Substitutions in a helical minibinder against a Gemmataceae lipocalin-like protein

The binder covers a surface of β-strands and adjoining loops on a lipocalin-like domain-containing protein from Gemmataceae, where hydrophobic side chains lie among charged ones. It is a 91-residue minibinder with three helices. All structures and outcomes here are computed, and none has been tested by experiment.

Target sequence: MRTLLGLGIVLAVVCGAHAADEKKLDAKKLVGKWEPVNPKKGEAMVMEFTKDGKLTVTGDMGGKELKIEGTYTLEGDKLSFVLKFMDNEIKETVTLTKLTDDEMEGKDKGGKVESFKKVKPK

Starting binder sequence: SNEIEKEIKELLEEAKEDLEALEELIKILAKIDAGFYIIEILMKIHYNKVSIEDIIKELEKKGADKKDIEKIKKKLEEHKEETNEALKANN

Predicted starting complex, target first:
Amino acid sequence: MRTLLGLGIVLAVVCGAHAADEKKLDAKKLVGKWEPVNPKKGEAMVMEFTKDGKLTVTGDMGGKELKIEGTYTLEGDKLSFVLKFMDNEIKETVTLTKLTDDEMEGKDKGGKVESFKKVKPK
Amino acid sequence: SNEIEKEIKELLEEAKEDLEALEELIKILAKIDAGFYIIEILMKIHYNKVSIEDIIKELEKKGADKKDIEKIKKKLEEHKEETNEALKANN
């Protein structure tokens, strides 16, 4: 039961009294609004992650608005979210392969990558 | 399952049958790992921009269980026959 990383030597485990994953992403960078780099089907879609752990997806096509509400957590490089849609909860987990102030990329279990760009205020 | 109470009321409106197939689809979507792509699918369903058949093809590519997919296909076939009649009456 002692599976300390085994590397032992540098004891990176020690310096990370907080988490073992070396790729700990900064959740503050995730907070905000994001839109797809390549929007599909020509529609506006924005994901908003709040500091309170809420996720809101909004879309608009021809004046018709959609809002999907949910929650998220970011642990290491794993972003997990739950969306509520038509009385169902849909849970997903993606591995964020990039998270900067302006860019986010996520990969699902099947290896599909989606890229998003931070929505810039004017 | 549920009240397939087909009793007398001939199945009626298209909307109710659509909703059942859509609910089954959404339950299947909740079982697969679609990542961010799930959001695109949910928006397309909401805006009626893609047929359920197109979504089924994507589910097959994502490895959804074939029994679940066949269940949806079966409901879709039943629904198409009923919808055709409702559409003729509506238009």
């Amino acid at each position: 039961m002692r599976t300390l990383l085994g590397l032992g030597i540098v004891l990176a485990v020690v310096c990370g009294a907080h988490a073992a994953d070396e790729k700990k992403l900064d959740a503050k960078k995730l907070v905000g609004k994001w839109e797809p780099v390549n929007p599909k089907k020509g529609e506006a879609m924005v994901m908003e992650f709040t500091k309170d752990g809420k996720l809101t997806v909004t879309g608009d096509m021809g004046g018709k608005e959609l809002k999907i509400e949910g929650t998220y957590t970011l642990e290491g490089d794993k972003l997990s979210f739950v969306l509520k849609f038509m009385d169902n909860e849909i849970k997903e987990t993606v591995t964020l392969t990039k998270l900067t102030d302006d860019e986010m990329e996520g990969k699902d279990k099947g290896g599909k990558v989606e890229s998003f760009k931070k929505v810039k205020p004017k | 399952s549920n009240e397939i109470e087909k009793e007398i009321k001939e199945l009626l409106e298209e909307a109710k049958e659509d909703l059942e197939a859509l609910e089954e689809l959404i339950k299947i979507l909740a079982k697969i790992d679609a990542g961010f792509y799930i959001i695109e699918i949910l928006m397309k369903i909401h805006y009626n921009k893609v047929s359920i058949e197109d979504i089924i093809k994507e589910l097959e590519k994502k490895g959804a269980d074939k029994k679940d997919i066949e269940k949806i296909k079966k409901k879709l076939e039943e629904h198409k026959e009923e919808t055709n009649e409702a559409l003729k009456a509506n238009n």

Each candidate is made from the best design so far and compared with it. Substitutions are always in the binder, and target residues are identified as such.

1. Ile38→Lys and Glu40→Asp, both in the second helix, have a positive predicted effect. Ile38 lies against target Phe81, Ile90 and Glu92, whereas Lys38 keeps only Glu92, with which it forms a salt bridge. Asp40 loses the salt bridge to target Lys40 and sits near the like charge of target Glu43. The new charge pair at position 38 is the likelier benefit, although the binder also repositions and neither substitution is isolated. Both are carried forward.

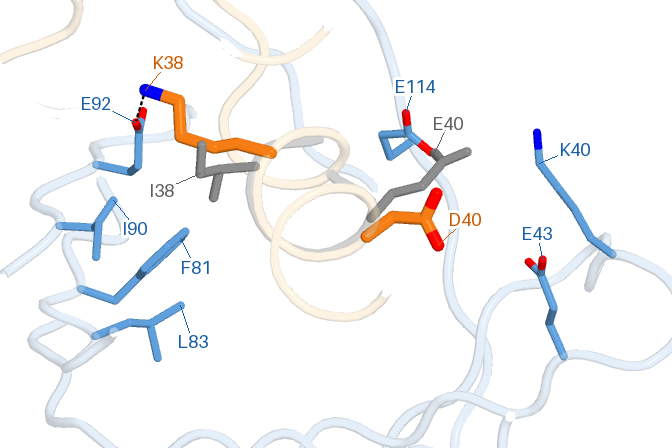
Ile38→Lys and Glu40→Asp near target Lys40, Glu43, Phe81, Ile90 and Glu92, with old side chains in gray, new ones in orange and target residues in blue. These views use one predicted model apiece and draw its polar contacts as dashes; the discussion ignores those that don't recur across predictions.

2. Lys38→Tyr with Lys80→Arg is expected to hurt greatly. The complex cannot be modelled reliably, so the new contacts are unknown. Tyrosine cannot form the salt bridge with target Glu92, which seems a larger disturbance than exchanging one basic residue for another beside target Met86.

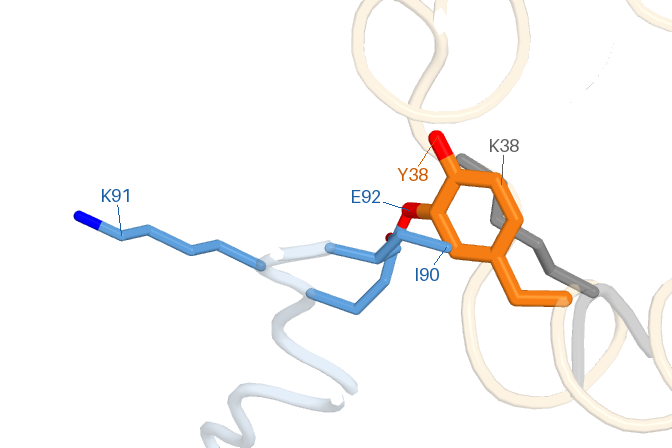
Lys38→Tyr beside target Ile90, Lys91 and Glu92.

3. For Asp33→Tyr and Tyr47→Val, the predicted effect is strongly negative, and no dependable binding position emerges. Asp33, in the loop before the second helix, only grazes the target, while Tyr47 rests against target Met61, Lys64 and Leu66. A short, β-branched valine may serve that site poorly, though added bulk in the loop could also be responsible.

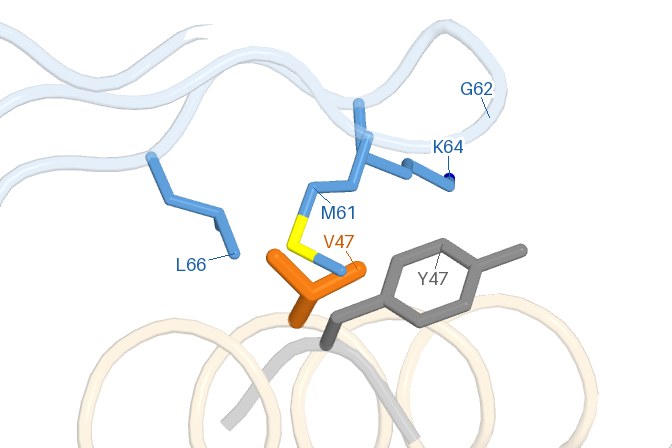
Tyr47→Val with target Met61, Lys64 and Leu66.

4. Phe36→Leu and Lys80→Ile are expected to hurt. Leu36 retains target Val94, Glu114 and Phe116 but loses the phenylalanine's contacts with target Met47, Leu79, Phe81 and Gly106, suggesting that it underfills a largely hydrophobic pocket. In the third helix, Ile80 also gives up the lysine's contact with target Met86.

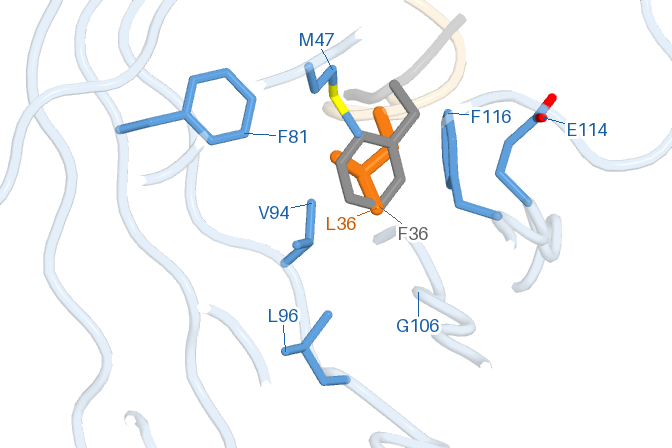
Phe36→Leu among target Met47, Phe81, Val94, Glu114 and Phe116.

5. Leu42→Lys, Met43→Phe and Asn84→Gln together have a large negative predicted effect. The binder's placement becomes too uncertain to assign contacts. Lys42 brings a charge to where leucine meets target Phe85 and Ile90, and Phe43 puts a rigid ring where methionine fits among target Val57, Thr58, Leu66 and Ile68. Either could be disruptive, as could lengthening Asn84, which hydrogen-bonds to target Asn88.

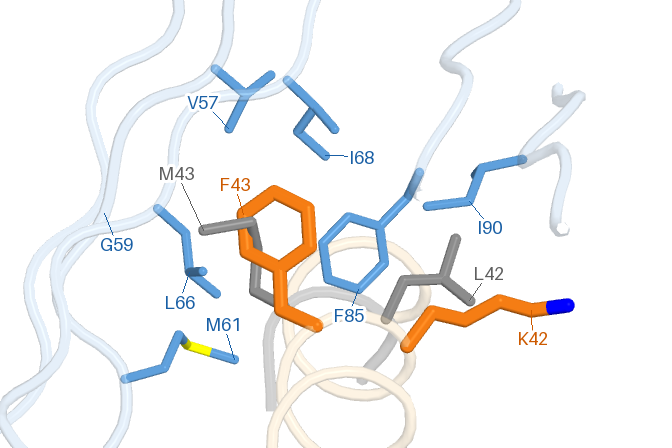
Met43→Phe and Leu42→Lys with target Val57, Leu66, Ile68, Phe85 and Ile90.

6. Gly35→Met, Tyr37→Ala and Ser51→Gly are expected to hurt severely, and the model finds no credible arrangement of the complex. The backbone of Gly35 hydrogen-bonds to target Asp108, while Tyr37 and Ser51 make only slight contact. A large side chain at position 35 may crowd the loop's close approach, and glycine at 51 may weaken the helix.

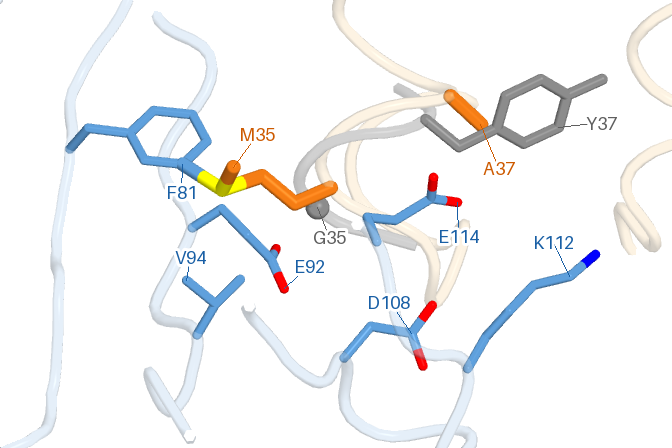
Gly35→Met and Tyr37→Ala near target Glu92, Asp108, Lys112 and Glu114.

7. The pair Tyr37→Glu and Tyr47→Gln is expected to help. Tyr37 only brushes target Lys112 and Glu114, but Glu37 forms salt bridges with target Lys40 and Lys112, which plausibly outweigh repulsion from target Glu114. Gln47 preserves contact with target Met61 and Leu66 while losing target Lys64, so a ring appears dispensable there. Both substitutions are kept.

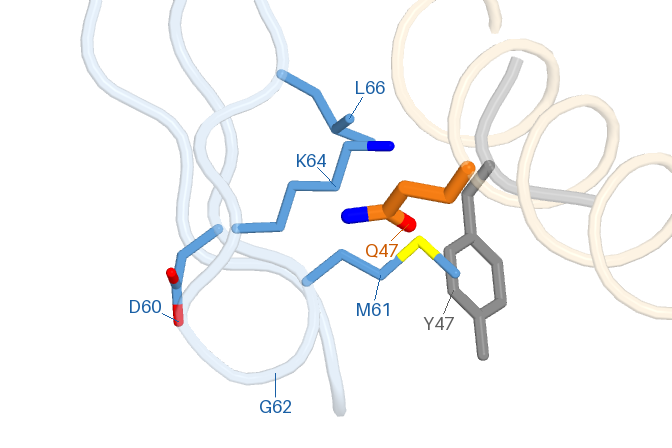
Tyr47→Gln with target Asp60, Met61, Lys64 and Leu66.

8. With Ala34→Gly, Leu87→Ile and Lys88→Arg, the predicted effect is positive. Leu87 has no consistent partner, whereas Ile87 rests against target Phe85, Asn88 and Ile90, extending the third helix's hydrophobic contact. Gly34 and Arg88 touch the target only lightly. Elsewhere, Gln47 gains a hydrogen bond to the backbone of target Asp60, and first-helix contacts recede. Ile87 is a plausible contributor, but the gain belongs to the set, which is carried forward.

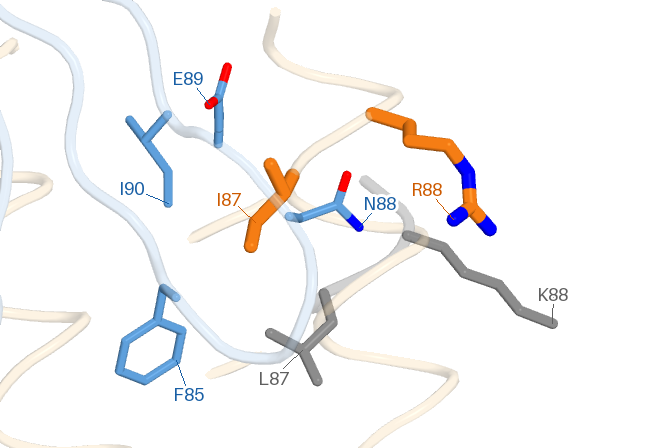
Leu87→Ile and Lys88→Arg near target Phe85, Asn88 and Ile90, with the old binder superimposed on the new pose.

9. Met43→Gly, Lys80→Glu and Asn84→Phe are expected to hurt substantially. Met43 spans target Val57, Thr58, Gly59, Leu66 and Ile68, and glycine only skims the last two, probably leaving a cavity. Glu80 and Phe84 both meet target Met86, but the former salt bridge to target Asp87 and hydrogen bond to target Asn88 disappear. Gln47 also loses its bond to the target backbone.

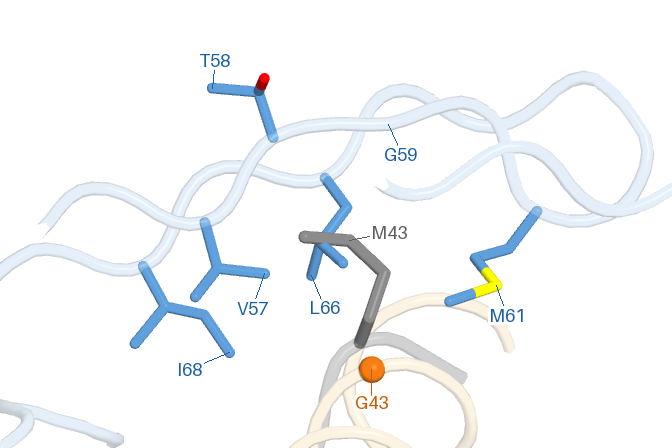
Met43→Gly among target Val57, Thr58, Gly59, Leu66 and Ile68.

10. Thr83→Ile, alone in the third helix, has a positive predicted effect. Threonine touches target Phe85 and Met86; isoleucine touches only Met86, but its nonpolar side chain may suit methionine better. Gly35 gains a backbone hydrogen bond to target Glu92 and Lys80 reaches target Met86, while Ile87 loses target Phe85, so the benefit may be partly indirect. Ile83 is retained.

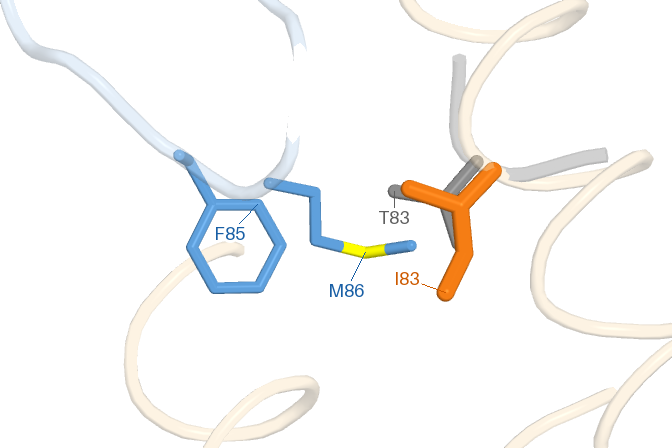
Thr83→Ile beside target Phe85 and Met86.

11. The predicted effect of His46→Leu with Lys75→Glu is strongly negative. Leu46 keeps the histidine's partners, target Leu66 and Phe85, and adds target Ile68, while position 75 stays out of regular contact. However, the binder settles differently: Leu42 loses target Phe85, Met43 loses target Thr58 and Gly59, and the first helix gains contacts. The loss may stem from this displacement of the second helix.

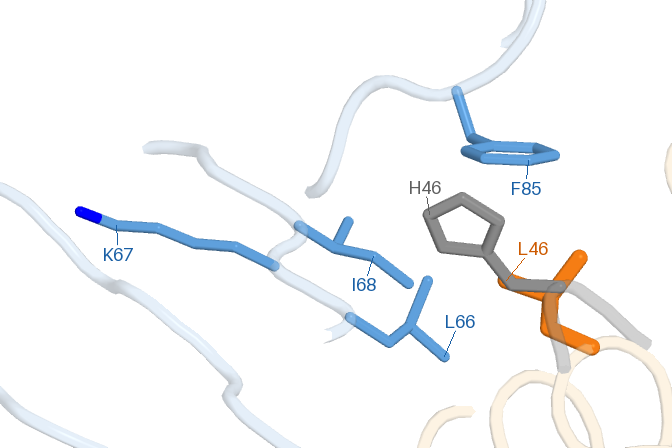
His46→Leu with target Leu66, Ile68 and Phe85.

12. Asp40→Glu combined with His46→Leu is expected to hurt badly. Glu40 lies near the like charges of target Glu43 and Glu114, and Leu46 again adds target Ile68. The binder moves, separating Leu42 from target Phe85 and Met43 from target Thr58, and breaking the bond from Gly35 to target Glu92. A similar rearrangement with a different accompanying substitution points to Leu46 as the likely cause.

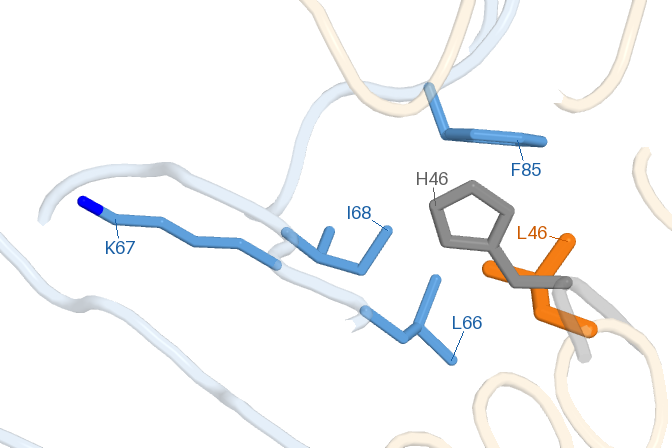
His46→Leu among target Leu66, Lys67, Ile68 and Phe85.

13. Asp40→Leu and Met43→Leu have a negative predicted effect. Leu40 removes the like-charge pairing with target Glu43 and touches target Met45. Leu43 also reaches target Met45 but loses target Val57, Leu66 and Lys67, and Gln47 loses its bond to target Asp60. Branched leucine may follow this surface less well than the longer, flexible methionine.

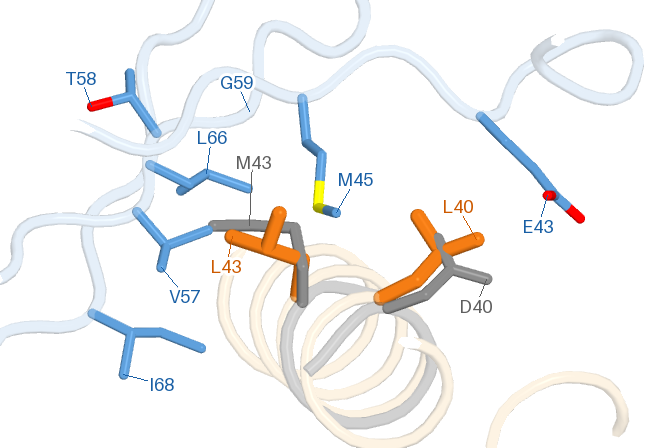
Met43→Leu and Asp40→Leu near target Glu43, Met45, Val57, Leu66 and Ile68.

14. For Ile28→Ala, in the first helix, the predicted effect is neutral. Neither side chain makes lasting contact with the target, consistent with a position outside the interface. The best design so far keeps Ile28.

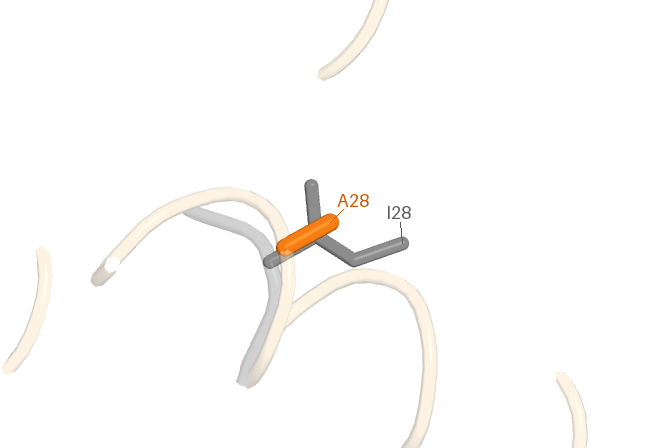
Ile28→Ala, with no target residue close enough to be drawn.

15. Lys38→Ser, Gln47→Ile and Asp54→Glu are expected to hurt. Ser38 replaces the salt bridge to target Glu92 with a hydrogen bond and loses target Ile90. Ile47 touches target Met61 and Lys64 but gives up target Leu66, and its side chain cannot bond to the backbone of target Asp60. Glu54 preserves the salt bridge with target Lys64, making the other two substitutions the likelier causes.

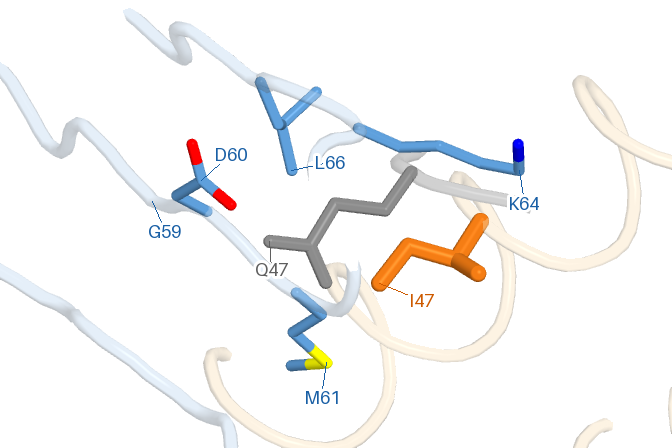
Gln47→Ile with target Asp60, Met61, Lys64 and Leu66.

16. Phe36→Tyr with Asn84→Gly has a negative predicted effect. Tyr36 gains target Asp108 but loses target Met47, Leu79 and Leu96, as though its hydroxyl keeps the ring out of the pocket's nonpolar interior. Gly84 forfeits the hydrogen bond to target Asn88, and Ile39 loses target Met45 and Val57, so the cost may be shared.

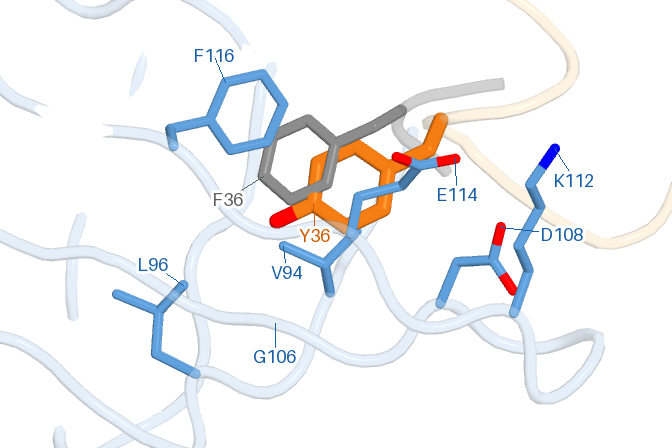
Phe36→Tyr among target Val94, Leu96, Asp108, Glu114 and Phe116.

The best design overall is candidate 10, which carries Ala34→Gly, Tyr37→Glu, Ile38→Lys, Glu40→Asp, Tyr47→Gln, Thr83→Ile, Leu87→Ile and Lys88→Arg. Its interface is modelled with confidence and is predicted to be far better than that of the starting design.

Final binder sequence: SNEIEKEIKELLEEAKEDLEALEELIKILAKIDGGFEKIDILMKIHQNKVSIEDIIKELEKKGADKKDIEKIKKKLEEHKEEINEAIRANN

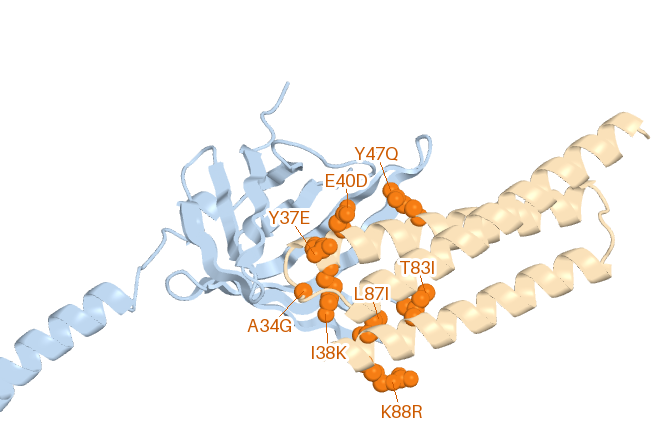
The whole final complex, with the target in pale blue, the binder in pale orange and side chains that differ from the start as orange spheres.

The predictions favor a binder whose second helix carries a hydrophobic center: Phe36 in the pocket of target Met47, Leu79, Val94 and Phe116, Ile39 against target Val57 and Phe81, Leu42 against target Phe85 and Ile90, and flexible Met43 across target Val57, Leu66 and Ile68. They also favor His46 beside target Leu66 and Phe85, and a small Gly35 near target Glu92.

Around this center, the favored side chains complement the target's polar groups: an acid at 37 for target Lys112, lysine at 38 for target Glu92, and a long hydrogen-bonding residue at 47 for the backbone of target Asp60. The third helix contributes nonpolar Ile83 at target Met86, Ile87 at target Ile90, and a hydrogen bond from Asn84 to target Asn88.

The predictions disfavor leucine or tyrosine at 36, tyrosine or serine at 38, charge at 42, replacement of Met43, leucine at 46 and β-branched residues at 47. These substitutions all occur in combinations, so their individual costs remain inferences.